The nanobody covers a mostly helical surface of FkpA, an FKBP-type peptidyl-prolyl cis-trans isomerase from Haemophilus. At its center is a helix mixing charged and hydrophobic side chains, bordered by loops and part of another helix.

Target sequence: MLKIQKLSIAALMVSAVISGQVFAEDNTFDEKAASYAVGTLMGSQMKDLVDSHKEVIKYDNARILDGLKDALEGKVDVRKDEKIQKTLESIEAIQRFKPSM

Starting nanobody: QVQLVESGGGSVQAGGSLRLSCVASGDISRVEIMGWFRQAPGKEREGVAALLVRFGDKYYADSVKGRFTVSLDNAKNTVYLQMNSLKPEDTALYYCAAFPRSEDFLSFLNQKSYWGQGTQVTVSA

Every structure and outcome here is computed, and nothing was measured at the bench. Residues are numbered sequentially along each chain, not by an antibody scheme. Each step modifies the working design, the best nanobody so far, and is compared with it.

## Step 1: Position 55

The substitution is F to M at position 55, in CDR2, where the ring rests against target Q85, K86 and E89. It is predicted to be strongly deleterious. No reliable binding pose emerges, perhaps because a flexible chain cannot replace a flat ring across these long side chains.

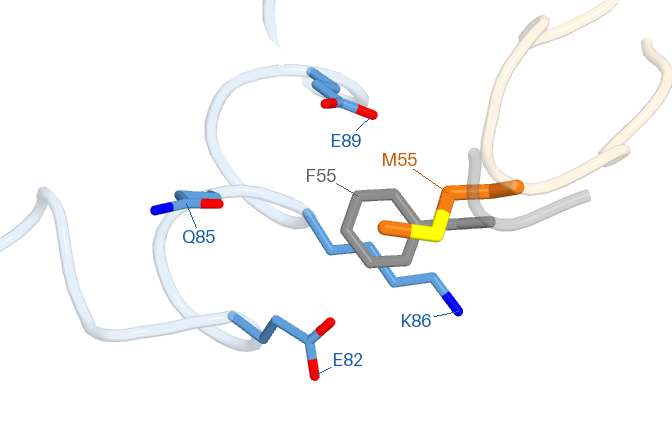
F to M at position 55, with the old side chain gray, the new one orange, and target E82, Q85, K86 and E89 blue. These views use one predicted model apiece and draw its polar contacts as dashes; some don't hold up in repeat predictions, and the text doesn't count them.

## Step 2: Positions 35, 50 and 106

This step combines G to L at position 35, A to V at 50 and L to R at 106. Binder A50 packs against target F97, which G35 grazes, and L106 brushes target Q45. The variant is a poorer predicted binder, with an uncertain placement. Crowding around F97 is one possible cause.

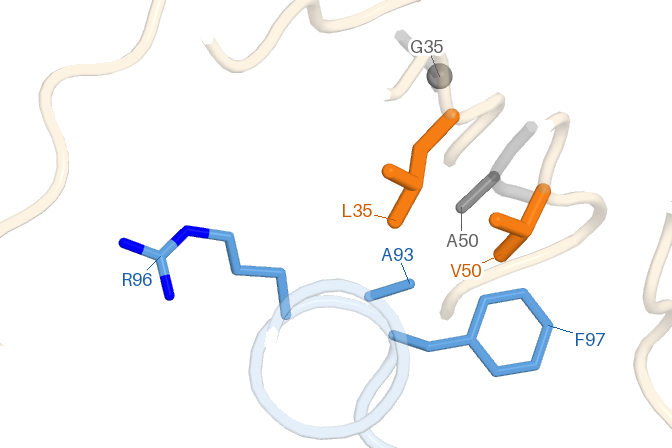
A to V at position 50 and G to L at 35, near target A93, R96 and F97.

## Step 3: Positions 55, 102 and 113

Here F to L at position 55 joins S to T at 102 and S to V at 113. Binder F55 lies on the central helix, S102 hydrogen-bonds to target E92, and S113 skims target R96. The set is predicted to be very deleterious, leaving no trustworthy complex from which to assign blame.

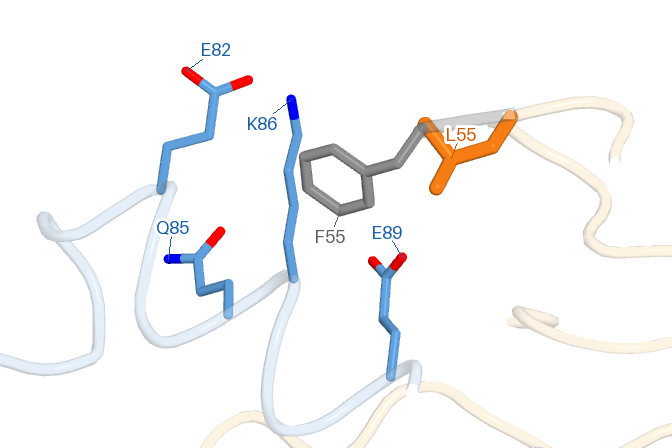
F to L at position 55, near target Q85, K86 and E89.

## Step 4: Positions 33, 50 and 99

The substitutions are I to P at position 33, A to I at 50 and F to W at 99. Between them, the original residues touch target E92, A93, R96 and F97. Predicted binding is far poorer, with no settled pose. Proline may distort CDR1, or the larger side chains may not fit.

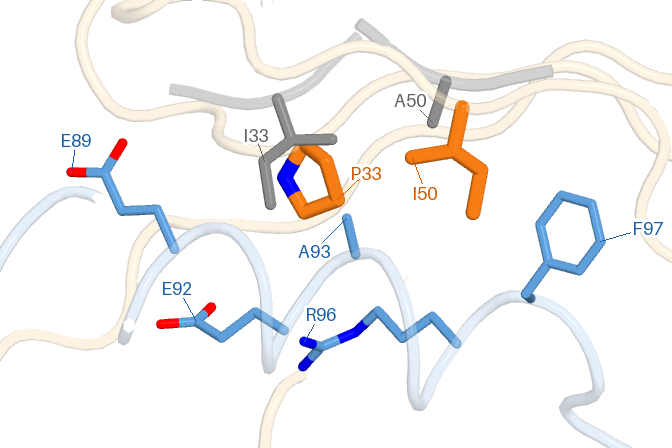
I to P at position 33 and A to I at 50, near target E92, A93 and F97.

## Step 5: Position 54

R to E at position 54 replaces a CDR2 arginine that forms a salt bridge with target E82 and a hydrogen bond with Q85. This is predicted to be highly deleterious. The pose becomes uncertain, plausibly because the salt bridge is lost and two negative charges would meet.

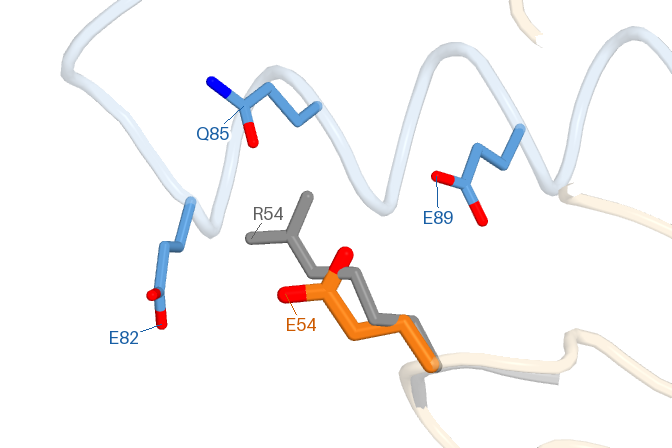
R to E at position 54, near target E82, Q85 and E89.

## Step 6: Position 54

R to P at position 54 exchanges the same partner of target E82 and Q85 for an uncharged residue. The result is a much poorer predicted binder that cannot be placed reliably. Losing the arginine's bonds may suffice without repulsion, though proline could also strain the loop.

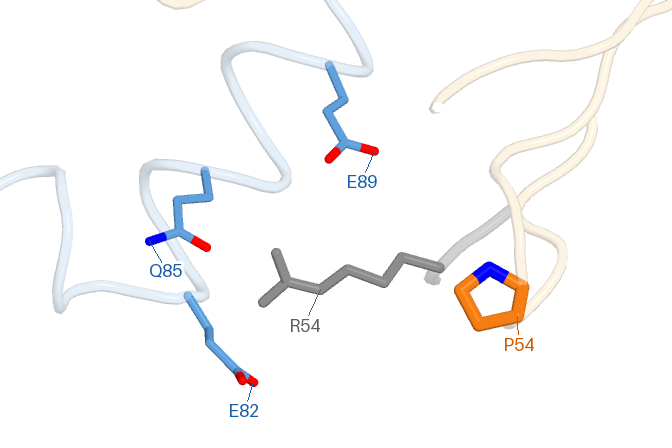
R to P at position 54, overlaid on the earlier pose beside target E82, Q85 and E89.

## Step 7: Position 55

F to L at position 55 now comes alone, removing the ring from target Q85, K86 and E89. It is predicted to be severely deleterious and yields no dependable pose, so it could account for step 3 by itself. Leucine and methionine are both hydrophobic, which suggests that aromatic shape matters here.

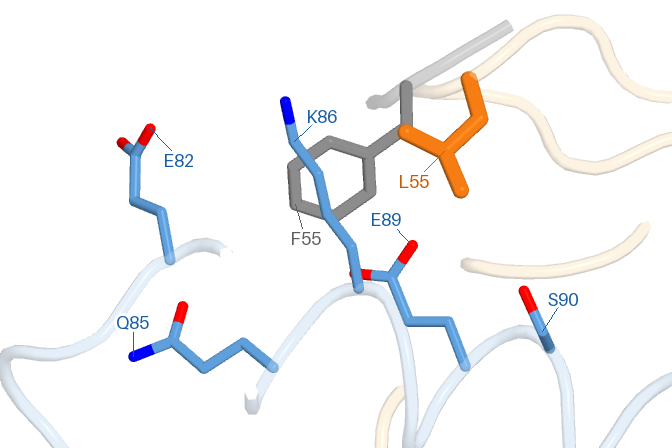
F to L at position 55, near target Q85, K86, E89 and S90.

## Step 8: Positions 59, 108 and 109

This step makes Y to R at position 59, F to G at 108 and L to Y at 109. Binder Y59 hydrogen-bonds to target S90 and lies against A93, I94 and P99. In CDR3, F108 covers target L49, L88, I91 and E92, while L109 meets L49.

The combination is predicted to be neutral and is not kept. R59 retains target I94, G108 has no steady contact, and Y109 grazes target S52 and H53. New packing elsewhere, including binder F105 on target L88, may offset the losses.

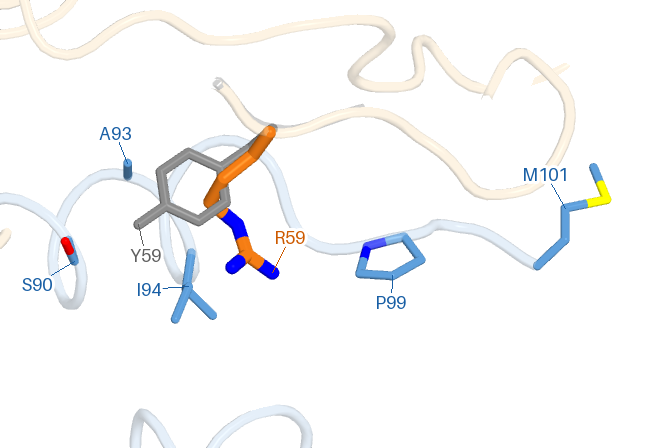
Y to R at position 59, near target S90, A93, I94 and P99.

## Step 9: Position 108

F to L at position 108 shrinks the side chain covering target L49, L88, I91 and E92. Predicted binding is about the same, so the starting sequence remains the working design. Leucine only brushes target M46 and L49, suggesting that the phenylalanine's contacts are dispensable.

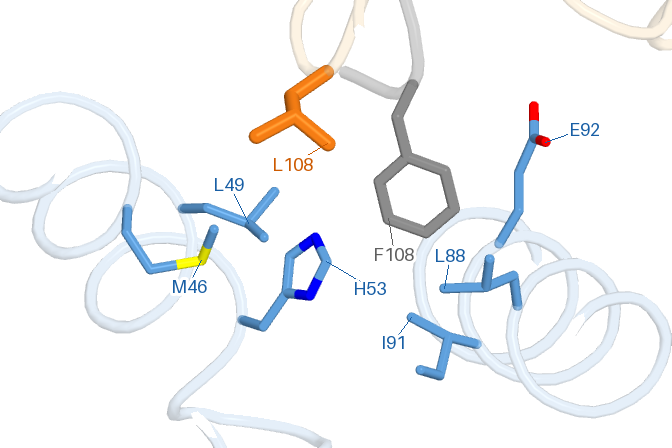
F to L at position 108, near target M46, L49, L88 and I91.

## Step 10: Positions 33, 55 and 59

I to W at position 33 accompanies F to I at 55 and Y to H at 59. The old residues line the central helix, touching target A93, K86 and I94 respectively, among others. This is a far poorer predicted binder, without a credible pose. Loss of the F55 ring is a likely contributor, though it is not isolated here.

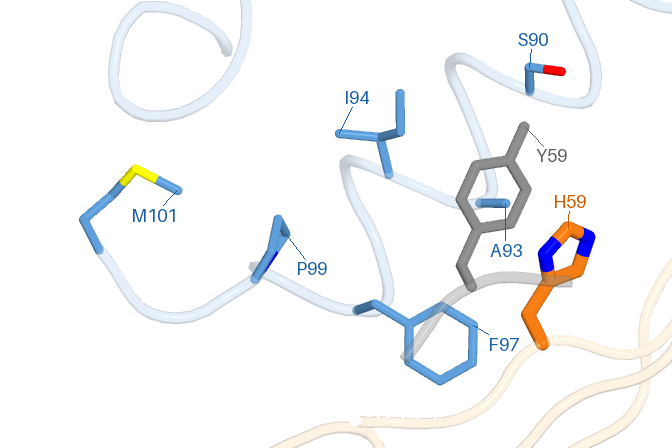
Y to H at position 59, near target S90, A93, I94 and P99.

## Step 11: Position 33

I to R at position 33 alters a CDR1 residue nestled against target E92 and A93. The change is predicted to be strongly deleterious, and the complex is unresolved. Despite the nearby glutamates, this spot may be too enclosed for a long, charged side chain.

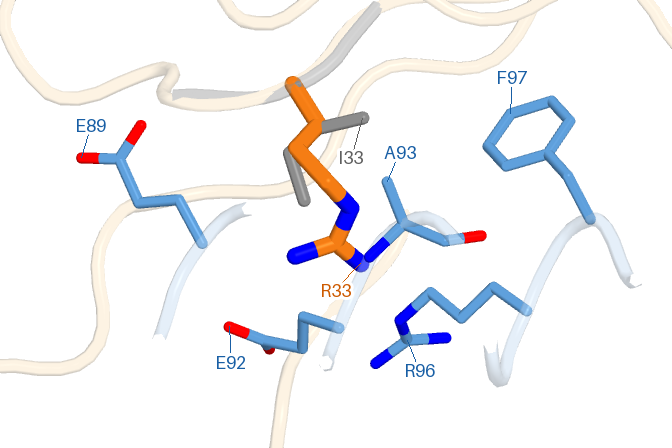
I to R at position 33, overlaid on the earlier pose beside target E89, E92, A93 and F97.

## Step 12: Position 108

F to W at position 108 enlarges the ring facing target L49, L88, I91 and E92. It is predicted to be beneficial and enters the working design. W108 packs against target L49, L88 and I91, while binder Q111 loses its hydrogen bond to target E92. The broader indole may cover this hydrophobic patch better than phenylalanine or leucine, although the contacts alone do not explain the gain.

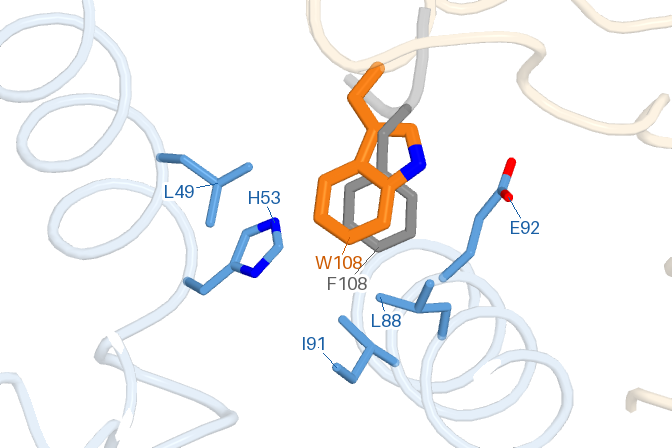
F to W at position 108, near target L49, L88, I91 and E92.

## Step 13: Position 111

Q to S at position 111 shortens a CDR3 residue that now leans on target R96. The predicted effect is neutral, and glutamine stays. Serine hydrogen-bonds to target E92 and R96, but such bonds compete with water and may bring little net gain.

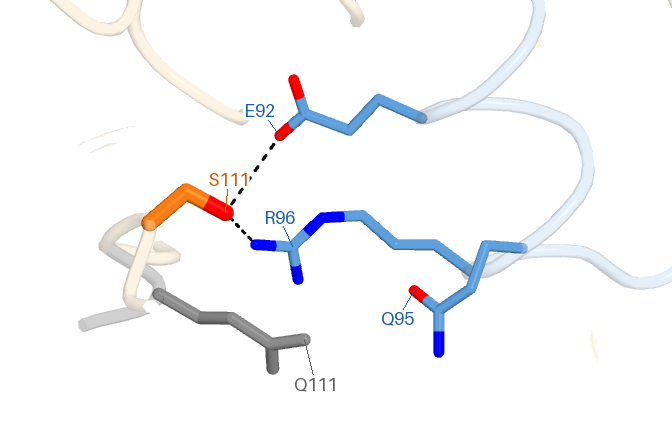
Q to S at position 111, near target E92, Q95 and R96.

## Step 14: Positions 54, 103 and 104

R to N at position 54 comes with E to K at 103 and D to Y at 104. Of the old residues, only R54 steadily touches the target, at E82 and Q85. The variant is a much poorer predicted binder with no clear pose. As in steps 5 and 6, the missing salt bridge is a natural suspect.

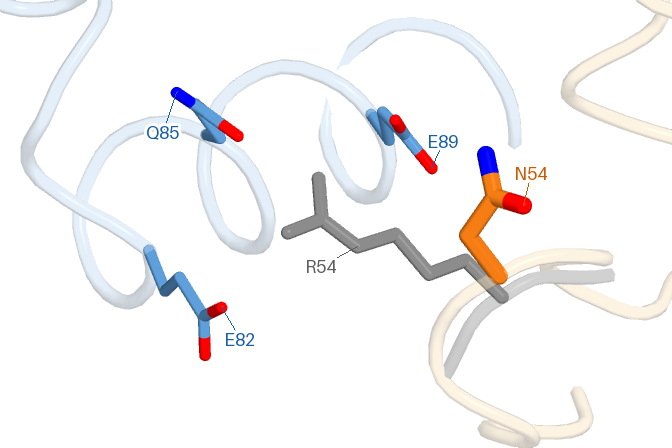
R to N at position 54, near target E82, Q85 and E89.

## Step 15: Positions 32, 33 and 111

This step combines E to F at position 32, I to L at 33 and Q to S at 111. Binder E32 sits against the like-charged target E89, I33 touches target E92 and A93, and Q111 rests on target R96.

The result is a far better predicted binder, and all three substitutions are carried forward. F32 lies on target E89 and E92, L33 additionally reaches target F97, and S111 hydrogen-bonds to target E92 and R96. Relief of charge repulsion and fuller packing are plausible reasons. Serine alone was neutral, which points toward the CDR1 pair, but neither member is tested separately and all three may cooperate.

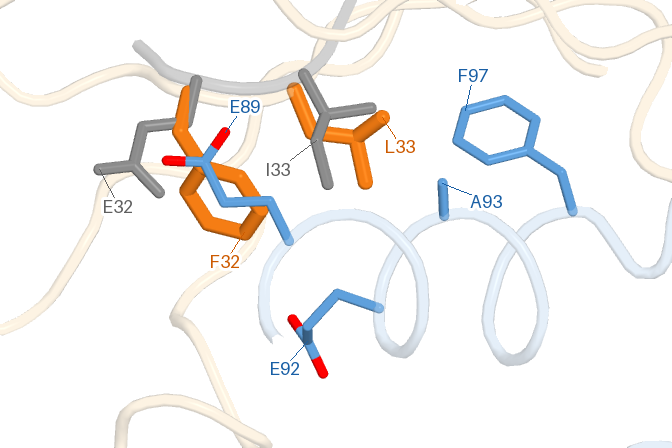
I to L at position 33 and E to F at 32, near target E89, E92, A93 and F97.

## Step 16: Positions 32, 110 and 111

The substitutions are F to L at position 32, N to G at 110 and S to H at 111. Binder F32 covers target E89 and E92, while N110 grazes target E92 and R96 and S111 bonds to both. Together they are predicted to be very deleterious. L32 keeps the same partners, G110 has no steady contact, and H111 bonds only to E92. The backbone bond from binder Y60 to target S100 also disappears, hinting at a wider shift.

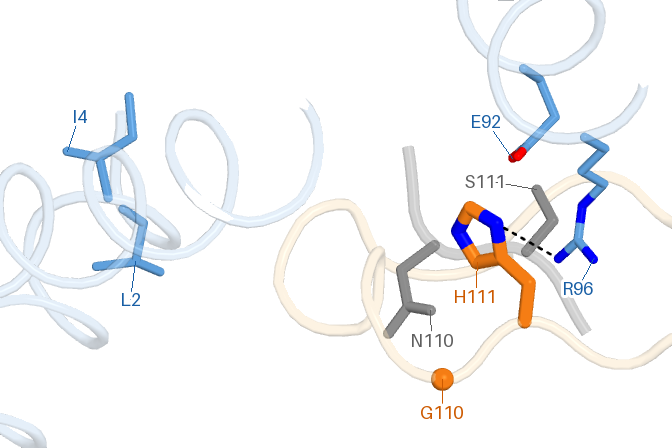
S to H at position 111 and N to G at 110, near target E92 and R96.

## Step 17: Position 106

L to I at position 106 reshapes a side chain that only skims target M42. Predicted binding is poorer. I106 makes no lasting contact, binder L109 loses target I91, and S111 loses its bonds to target E92. Branching closer to the backbone may shift CDR3 and disturb these neighbors.

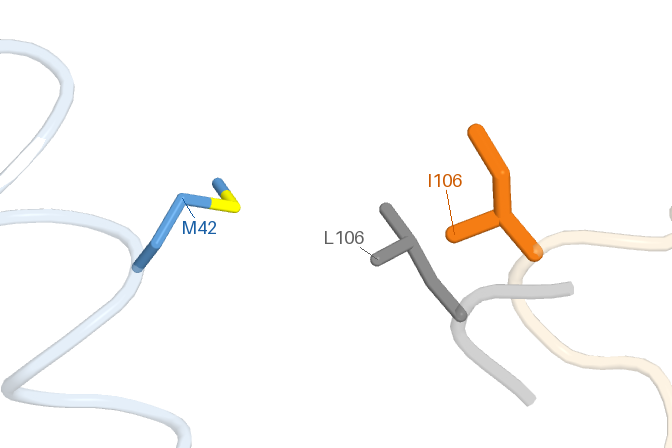
L to I at position 106, near target M42.

## Step 18: Position 105

F to P at position 105 replaces a ring that now rests on target loop residues V78 and R79. The substitution is predicted to be beneficial and is kept. Proline holds both contacts, and binder L109 gains a backbone hydrogen bond to target E92, though L33 no longer packs on that glutamate. Proline's rigidity may steady CDR3 in a suitable shape.

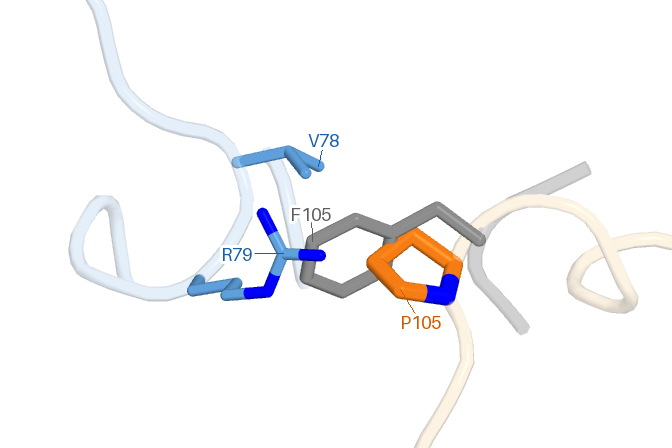
F to P at position 105, near target V78 and R79.

## Step 19: Positions 59, 105 and 109

Y to L at position 59 joins P to D at 105 and L to I at 109. Binder Y59 engages target S90, A93, I94 and P99, and P105 meets target V78 and R79. L109 touches target L49, L88 and I91 and bonds to E92.

The variant is a far poorer predicted binder. L59 touches only target M101, D105 has no steady partner, and I109 keeps just target L49 and I91. Binder Y60 and D62 also lose their hydrogen bonds to target S100, so the damage probably has several sources.

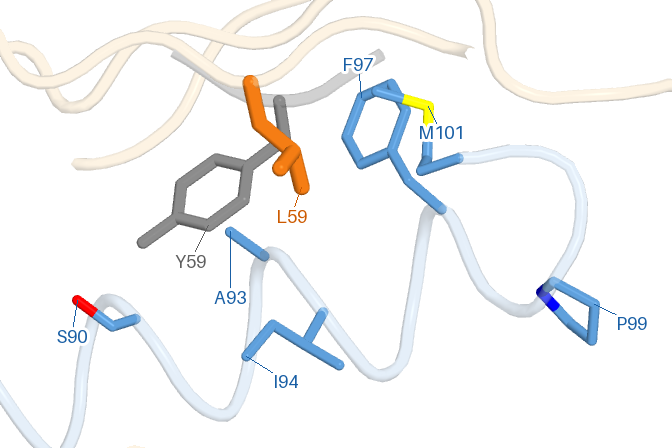
Y to L at position 59, near target S90, I94, P99 and M101.

## The resulting design

The best design comes from step 18: QVQLVESGGGSVQAGGSLRLSCVASGDISRVFLMGWFRQAPGKEREGVAALLVRFGDKYYADSVKGRFTVSLDNAKNTVYLQMNSLKPEDTALYYCAAFPRSEDPLSWLNSKSYWGQGTQVTVSA

It carries F32, L33, P105, W108 and S111, and is a far better predicted binder than the starting nanobody, with a confidently modelled interface.

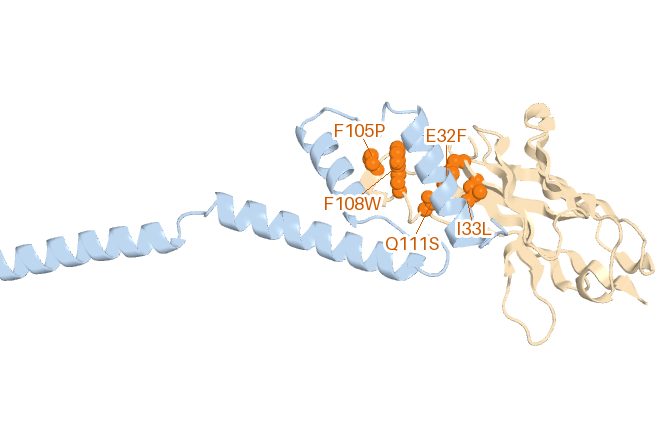
The final complex, with the target pale blue, the binder pale orange and the substituted side chains as orange spheres.

In CDR2, the predictions favor arginine at 54 to pair with target E82 and an aromatic ring at 55 to lie across K86 and E89. Every variant lacking either fares much worse. Binder Y59, Y60 and D62 hold the target's S90 to S100 stretch, although arginine at 59 is tolerated in one combination.

In CDR1, the favored pairing is phenylalanine at 32 and leucine at 33, presenting uncharged surface to target E89, E92, A93 and F97. In CDR3, the predictions favor proline at 105 against target V78 and R79, tryptophan at 108 and leucine at 109 around target L88, and a small polar residue at 111 as part of the step 15 combination.

They argue against acidic residues facing the target's glutamates, arginine at 33 and isoleucine at 106, and more tentatively against extra bulk at binder positions 35, 50 and 99 beside target F97.